The target was a polyketide cyclase from Sphingomonadales, or possibly one domain of it: MVEETVFAAPISQLRIWSLLSDLPTYRQWHPHYRFMRRCQKGCHAQMSRLFFNWRRIRMWVKIESEEKPRVFGWTSKLSSLCRINERYVIVPTQGGADIQHIVEFKGVLGEIAGRLSRREIREEMAQQDAALLKALKKQTLRPPRGKGQLKLVPASTRRRTND

The starting binder was a nanobody: QVQLQESGGGLVQAGGSLRLSCAASGNLDNLIVTGWYRQAPGKEREFVAGIFVGGLRIYADSVKGRFTISRDNAKNTVYLQMNSLKPEDTAVYYCAVELNDETSYPGPHRYWGQGTQVTVSS

Modelled complex:
Amino acid sequence: MVEETVFAAPISQLRIWSLLSDLPTYRQWHPHYRFMRRCQKGCHAQMSRLFFNWRRIRMWVKIESEEKPRVFGWTSKLSSLCRINERYVIVPTQGGADIQHIVEFKGVLGEIAGRLSRREIREEMAQQDAALLKALKKQTLRPPRGKGQLKLVPASTRRRTND
Amino acid sequence: QVQLQESGGGLVQAGGSLRLSCAASGNLDNLIVTGWYRQAPGKEREFVAGIFVGGLRIYADSVKGRFTISRDNAKNTVYLQMNSLKPEDTAVYYCAVELNDETSYPGPHRYWGQGTQVTVSS
């Protein structure tokens, strides 16, 4: 199950990618996600996520950044039967860029959960897209950088799952 | 650490009803899903019903309309109301929870109950 939005921004592809990949700043602009920590090795970060205005859950996500500056995203293993991939595809235009925001539910329960929650997902994505545009426009005012760096966590402090 | 205790299994005639209970104890602060699985003799364990974080209820097609999952958050207890039981529903029923906390890498921890036998006679 895939949900997506497309919107334009009067901001360059590289600047959009730079904001999306600046994980410490999410607490300042993103309505639902905060990044708490990241691993010293590998591509994982700890996300604090608000679900449907009800409950905030902390989870590890795998950061997906293989196509800088075109694509940025992450994959959440919400459960053993439910994975969520969320990504932004950024296409340059004459006036800035087009942003495609994609949320994909994978796995047996993920497909069902995604379909049953489609309205709520669309509502959350609309809020996230509006917040992203607002943050991008403010970024041209040169906000402070380097503040709020994520805490690094050595690999040896993580627990293995037995599943 | 989480512990799960199932109850409510037994022998029932086809068309009858049973209510399974699963009491959870331990640290449940980061609960993502609570669910029921079943395993018939010689078969793989299969998903029956679950409650996701945010309250979304999901059922396997084979039980949809006959089974109802519910939760009492105050008691940390999940119920499976099983109606219109068929001989094909005969299995050991397992409660499971998945948690995703700050130490759950690369994904959630799953905990299983001991199981409760459900037998549906013709």

Residues are numbered sequentially along each chain, not by an antibody scheme. All structures and outcomes here were computed rather than measured, and real binding may differ.

The site had a hydrophobic side and a more polar one. On the first, the binder's CDR2 residues F52, L56 and I58 covered a target helix bearing L109, I112, A113 and L116, while V53 met target F51 and I57. On the second, CDR3 made hydrogen bonds to target H44, S79 and S80 and a salt bridge to target R37.

The mutation I58V, in CDR2, was predicted to be neutral. Isoleucine had rested on target I112 and A113, and the smaller valine lay against L109 and I112, apparently an even trade along the helix. The starting sequence remained the working design.

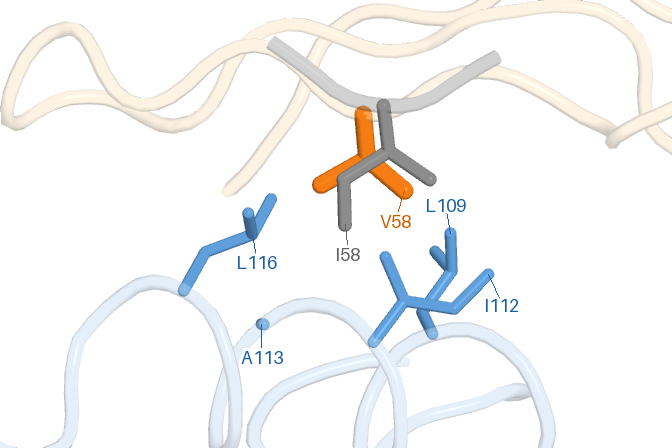
I58V beside target L109, I112, A113 and L116, with the old side chain gray, the new one orange and target residues blue. Each close-up shows one of several predicted models, with close polar atoms joined by dashes; the discussion ignores those that don't recur across predictions.

With I32V/N100R, the modelled interface deteriorated sharply. I32 in CDR1 had touched target I57 and L78, and N100 in CDR3 had touched target M59. The mutant could not be placed reliably, and neither mutation could be blamed separately. Both were dropped.

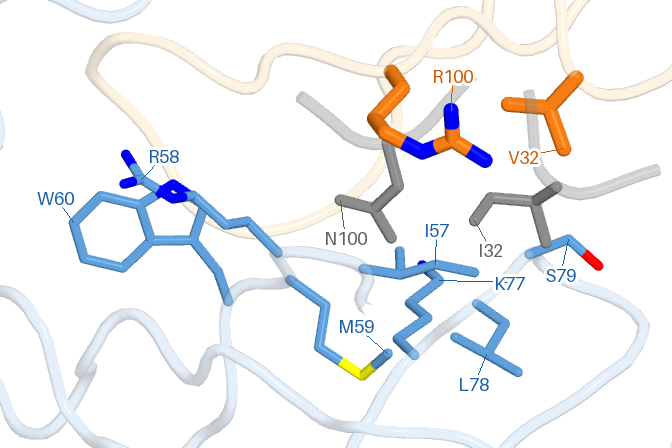
I32V/N100R near target I57, R58, M59 and L78.

T103E, in CDR3, left the modelled interface about as good as before and was not kept. Glutamate stayed against target R159 and formed a salt bridge with target R37, but the backbone hydrogen bond to R159 disappeared. Gain and loss may have cancelled.

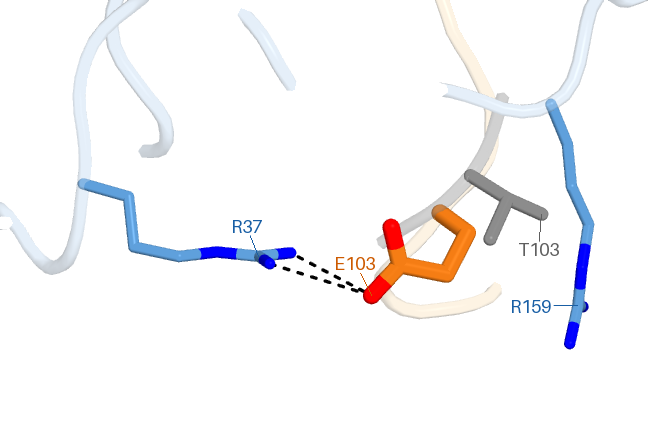
T103E with target R37 and R159.

V53W/E98D was predicted to stabilize the complex and became the working design. Where valine had met target F51 and I57, tryptophan reached target F52, W54, L78, C82, F105 and A113 and hydrogen-bonded to S117. The shorter acid at binder position 98 still touched target S79, losing hydrogen bonds to S79 and S80 but also a close approach to the like-charged D163. Wider hydrophobic burial and reduced repulsion were both plausible contributors, though the mutations were never tried apart.

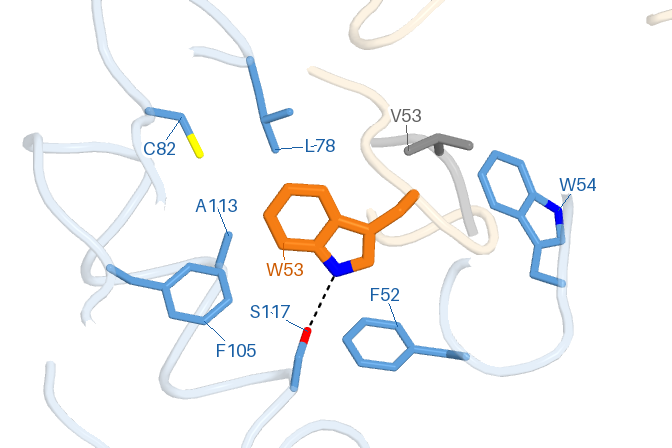
V53W among target F52, W54, L78, C82, F105, A113 and S117.

The prediction for P108R, in CDR3, was deleterious, so proline stayed. Both residues lay against target K77 and L78, leaving the cause unclear. Arginine may have been disfavored beside a positively charged lysine, or may have loosened the loop. Nearby, binder E102 exchanged its salt bridge with target R37 for a backbone hydrogen bond.

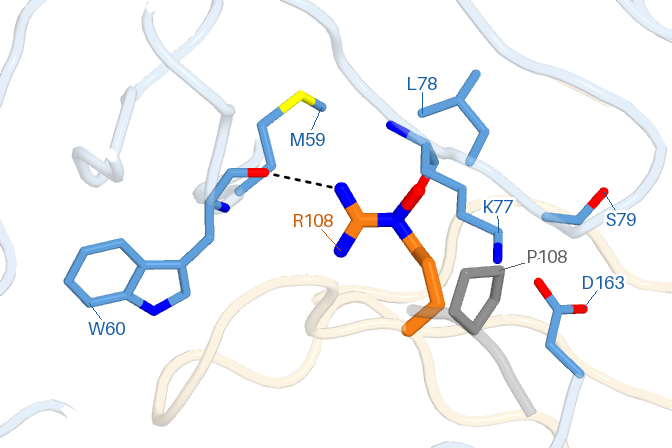
P108R near target K77, L78 and S79.

F52N was predicted to destabilize the complex severely and was discarded. The binder's phenyl ring had covered target C82, L109 and A113, and no dependable arrangement emerged without it. A small polar amide was probably a poor match for this nonpolar patch.

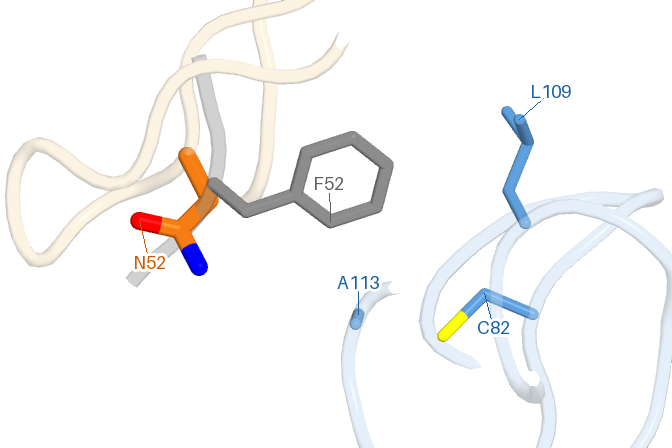
F52N laid onto the earlier design's pose, with target C82, L109 and A113.

Under L56G, the modelled interface deteriorated greatly, and leucine was retained. It had leaned on target A113 and L116, whereas the mutant's position on the target was uncertain. Glycine offered no side chain to cover the helix and may also have made CDR2 too flexible.

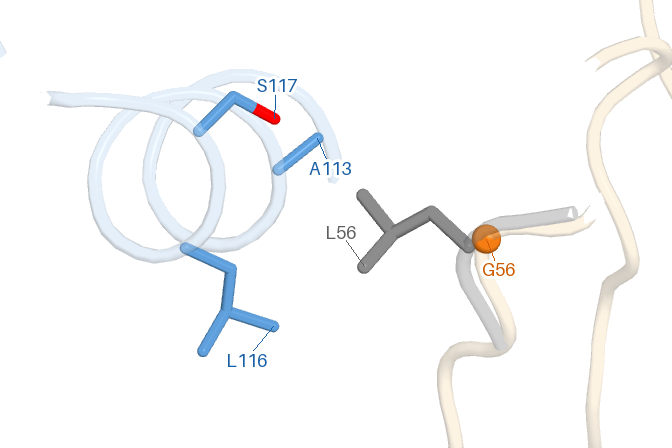
L56G laid onto the earlier design's pose, with target A113, L116 and S117.

I58V, now tried on the V53W/E98D background, was predicted to be strongly beneficial and joined the working design. Valine kept the contacts with target I112 and A113 and added L109. Binder Y37 gained target L81, and binder F52 gained target W54. Meanwhile, binder W53 left target F52 and C82 and hydrogen-bonded to the backbone of target R55. Since the same mutation had been neutral earlier, its value depended on context: perhaps the smaller side chain let the tryptophan-bearing loop settle better.

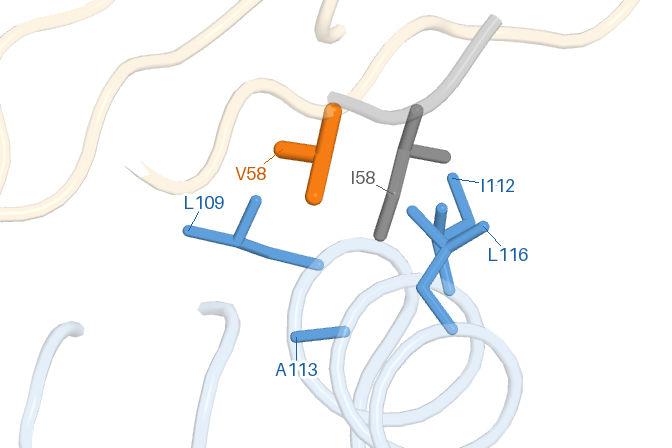
I58V against target L109, I112, A113 and L116.

The mutant T103D was predicted to be neutral and was set aside. Threonine had only grazed target R158, and aspartate merely brushed R158 and R159. An opposite charge seemed to add little at so loose a contact.

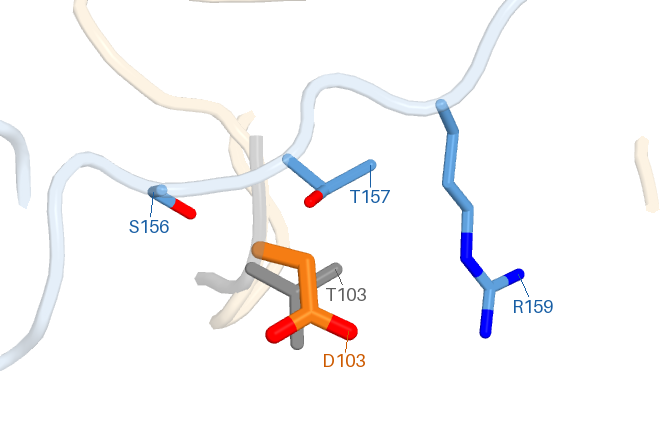
T103D near target S156, T157 and R159.

W53Y was predicted to destabilize the complex, leaving the working design unchanged. Tyrosine preserved the contacts with target W54, R55 and I57 and the hydrogen bond to the R55 backbone, but lost F51 and L78. Its smaller ring apparently could not span the surface that the indole had covered.

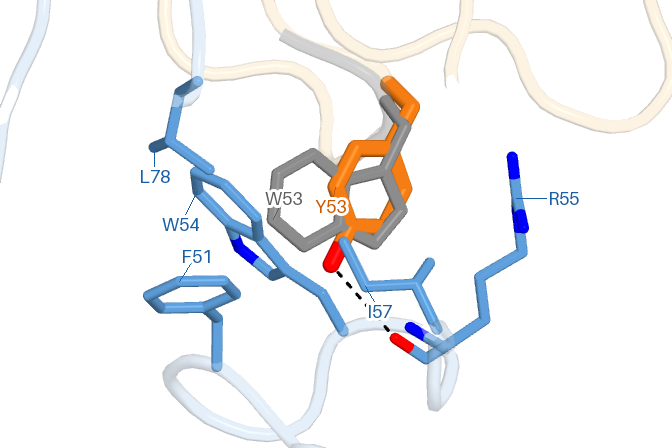
W53Y among target F51, W54, R55, I57 and L78.

F52D/R110S was predicted to be highly deleterious and was rejected. Binder F52 had been nestled among target W54, L78, C82, L109 and A113, while R110 only skimmed target S79 and S80. The mutant had no trustworthy placement. A charge in the hydrophobic patch was the likelier cause, in keeping with F52N, although a contribution from R110S could not be excluded.

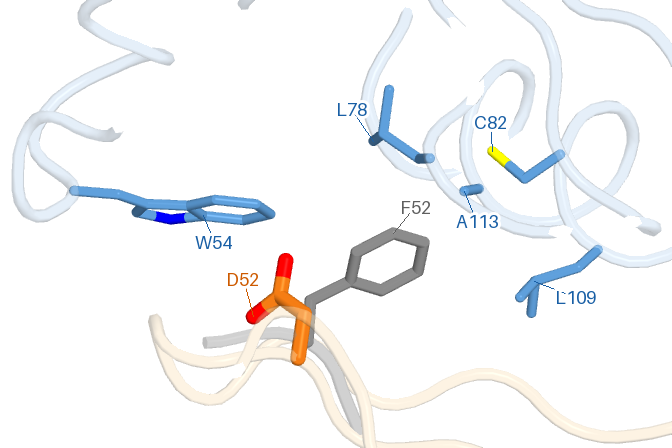
F52D laid onto the earlier design's pose, with target W54, L78, C82, L109 and A113.

The CDR3 pair D98T/H109T made the modelled interface deteriorate steeply and was not carried forward. D98 had rested on target S79, whereas H109 had no consistent partner. With the mutant's orientation unresolved, these sparse contacts explained neither the size of the loss nor which mutation caused it.

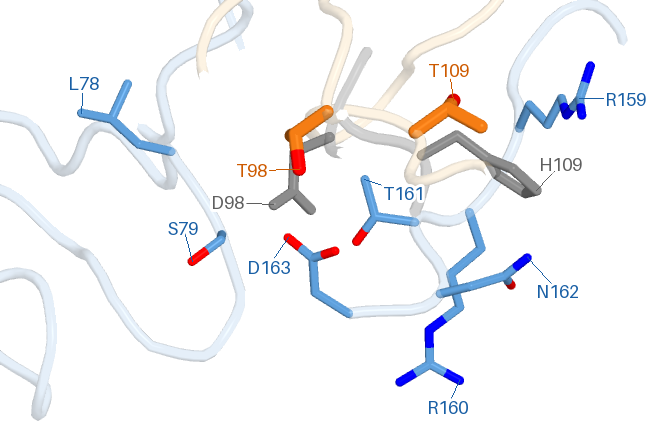
D98T/H109T near target L78, S79 and the stretch from R159 to D163.

For W53F, the prediction was strongly deleterious, and tryptophan stayed. Phenylalanine still touched target F51, W54, R55 and I57, but lost L78 and could not donate a hydrogen bond to the R55 backbone. Binder F52 also parted from target W54. The milder penalty for tyrosine, which kept the hydrogen bond, suggested that a donor mattered here.

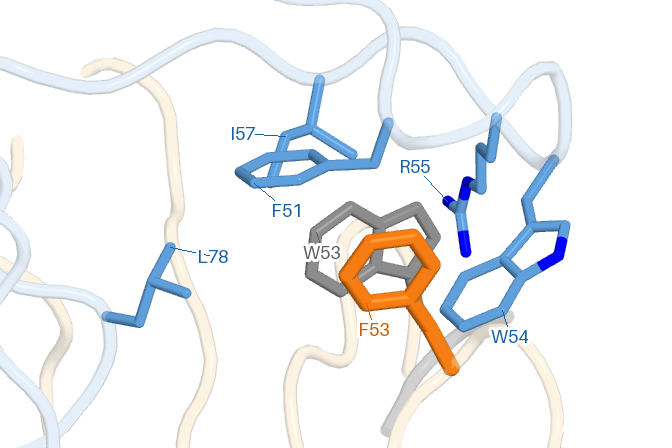
W53F among target F51, W54, R55, I57 and L78.

W53M was predicted to destabilize the complex greatly and was also dropped. Methionine retained only target F51 and I57, without the hydrogen bond, and binder L56 lost target W54. Hydrophobicity alone seemed unable to replace a broad ring carrying a donor.

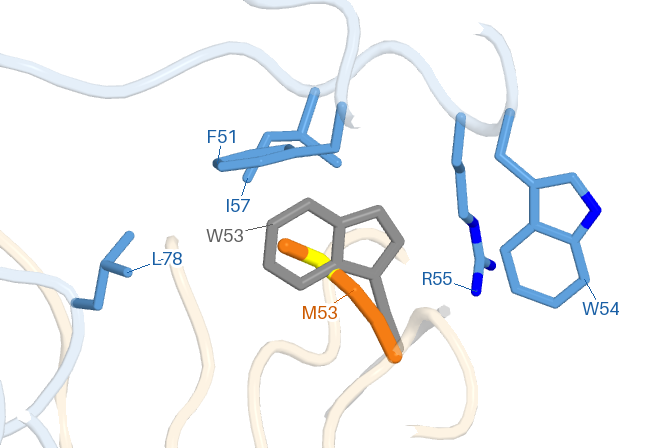
W53M with target F51, W54, R55, I57 and L78.

With Y105P in CDR3, the modelled interface improved, and the mutant became the working design. Proline kept tyrosine's contacts with target C39, H44 and W60, while giving up R158 and the hydrogen bond to H44. It instead met target S156, to which its backbone formed a hydrogen bond. Binder R110 gained a hydrogen bond to target S79, although binder E102 lost a salt bridge with target R58. The rigid ring may have held the loop in a shape suited to this surface.

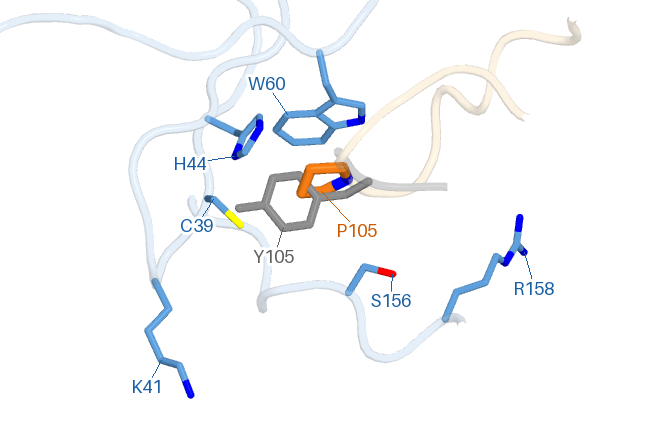
Y105P near target C39, H44, W60, S156 and R158.

L56I was predicted to be severely deleterious and was not adopted. Leucine had bridged target W54, A113 and L116, but isoleucine reached only L116. Binder Y37, F47 and F52 also lost target L81, V108 and W54, respectively. Branching nearer the backbone probably shifted the loop, and new contacts from binder N30 and W53 did not appear to compensate.

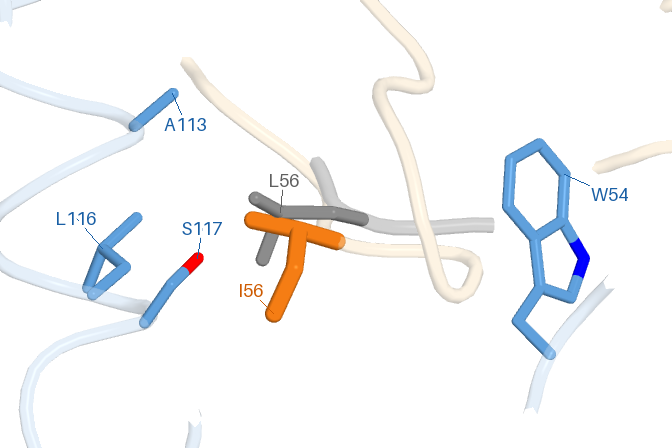
L56I beside target W54, A113, L116 and S117.

The best design overall carried V53W/I58V/E98D/Y105P, and its confidently modelled interface was greatly improved over the start: QVQLQESGGGLVQAGGSLRLSCAASGNLDNLIVTGWYRQAPGKEREFVAGIFWGGLRVYADSVKGRFTISRDNAKNTVYLQMNSLKPEDTAVYYCAVDLNDETSPPGPHRYWGQGTQVTVSS

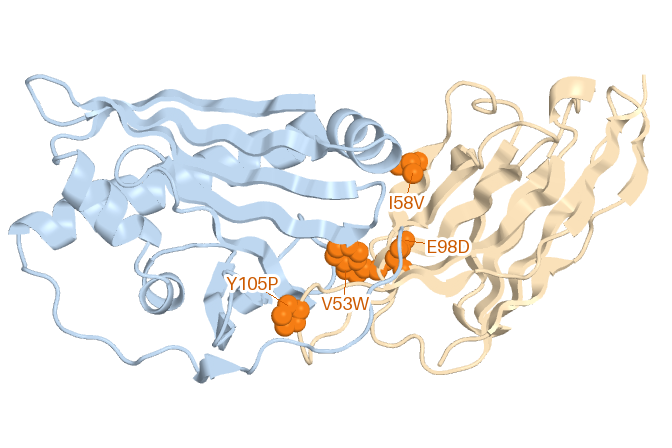
The final complex, with the target pale blue, the binder pale orange and the side chains that differ from the start as orange spheres.

Against this target, the predictions favored a closely fitted hydrophobic CDR2. On the binder, that meant phenylalanine at 52 and leucine at 56, covering target W54 and the helix, and tryptophan at 53, combining a broad ring with a hydrogen bond to the target R55 backbone. A compact valine was preferred at 58, but only once V53W/E98D was present. In CDR3, they favored proline at 105 against target H44 and W60, and proline over arginine at 108. Binder D98 bonded to target S79, though its separate worth was unresolved, and an acid at 103 brought no clear gain. The changes to avoid were polar or charged residues at 52, smaller side chains at 53, especially those lacking a donor, and removal or rebranching of the leucine side chain at 56, along with the pairs I32V/N100R and D98T/H109T.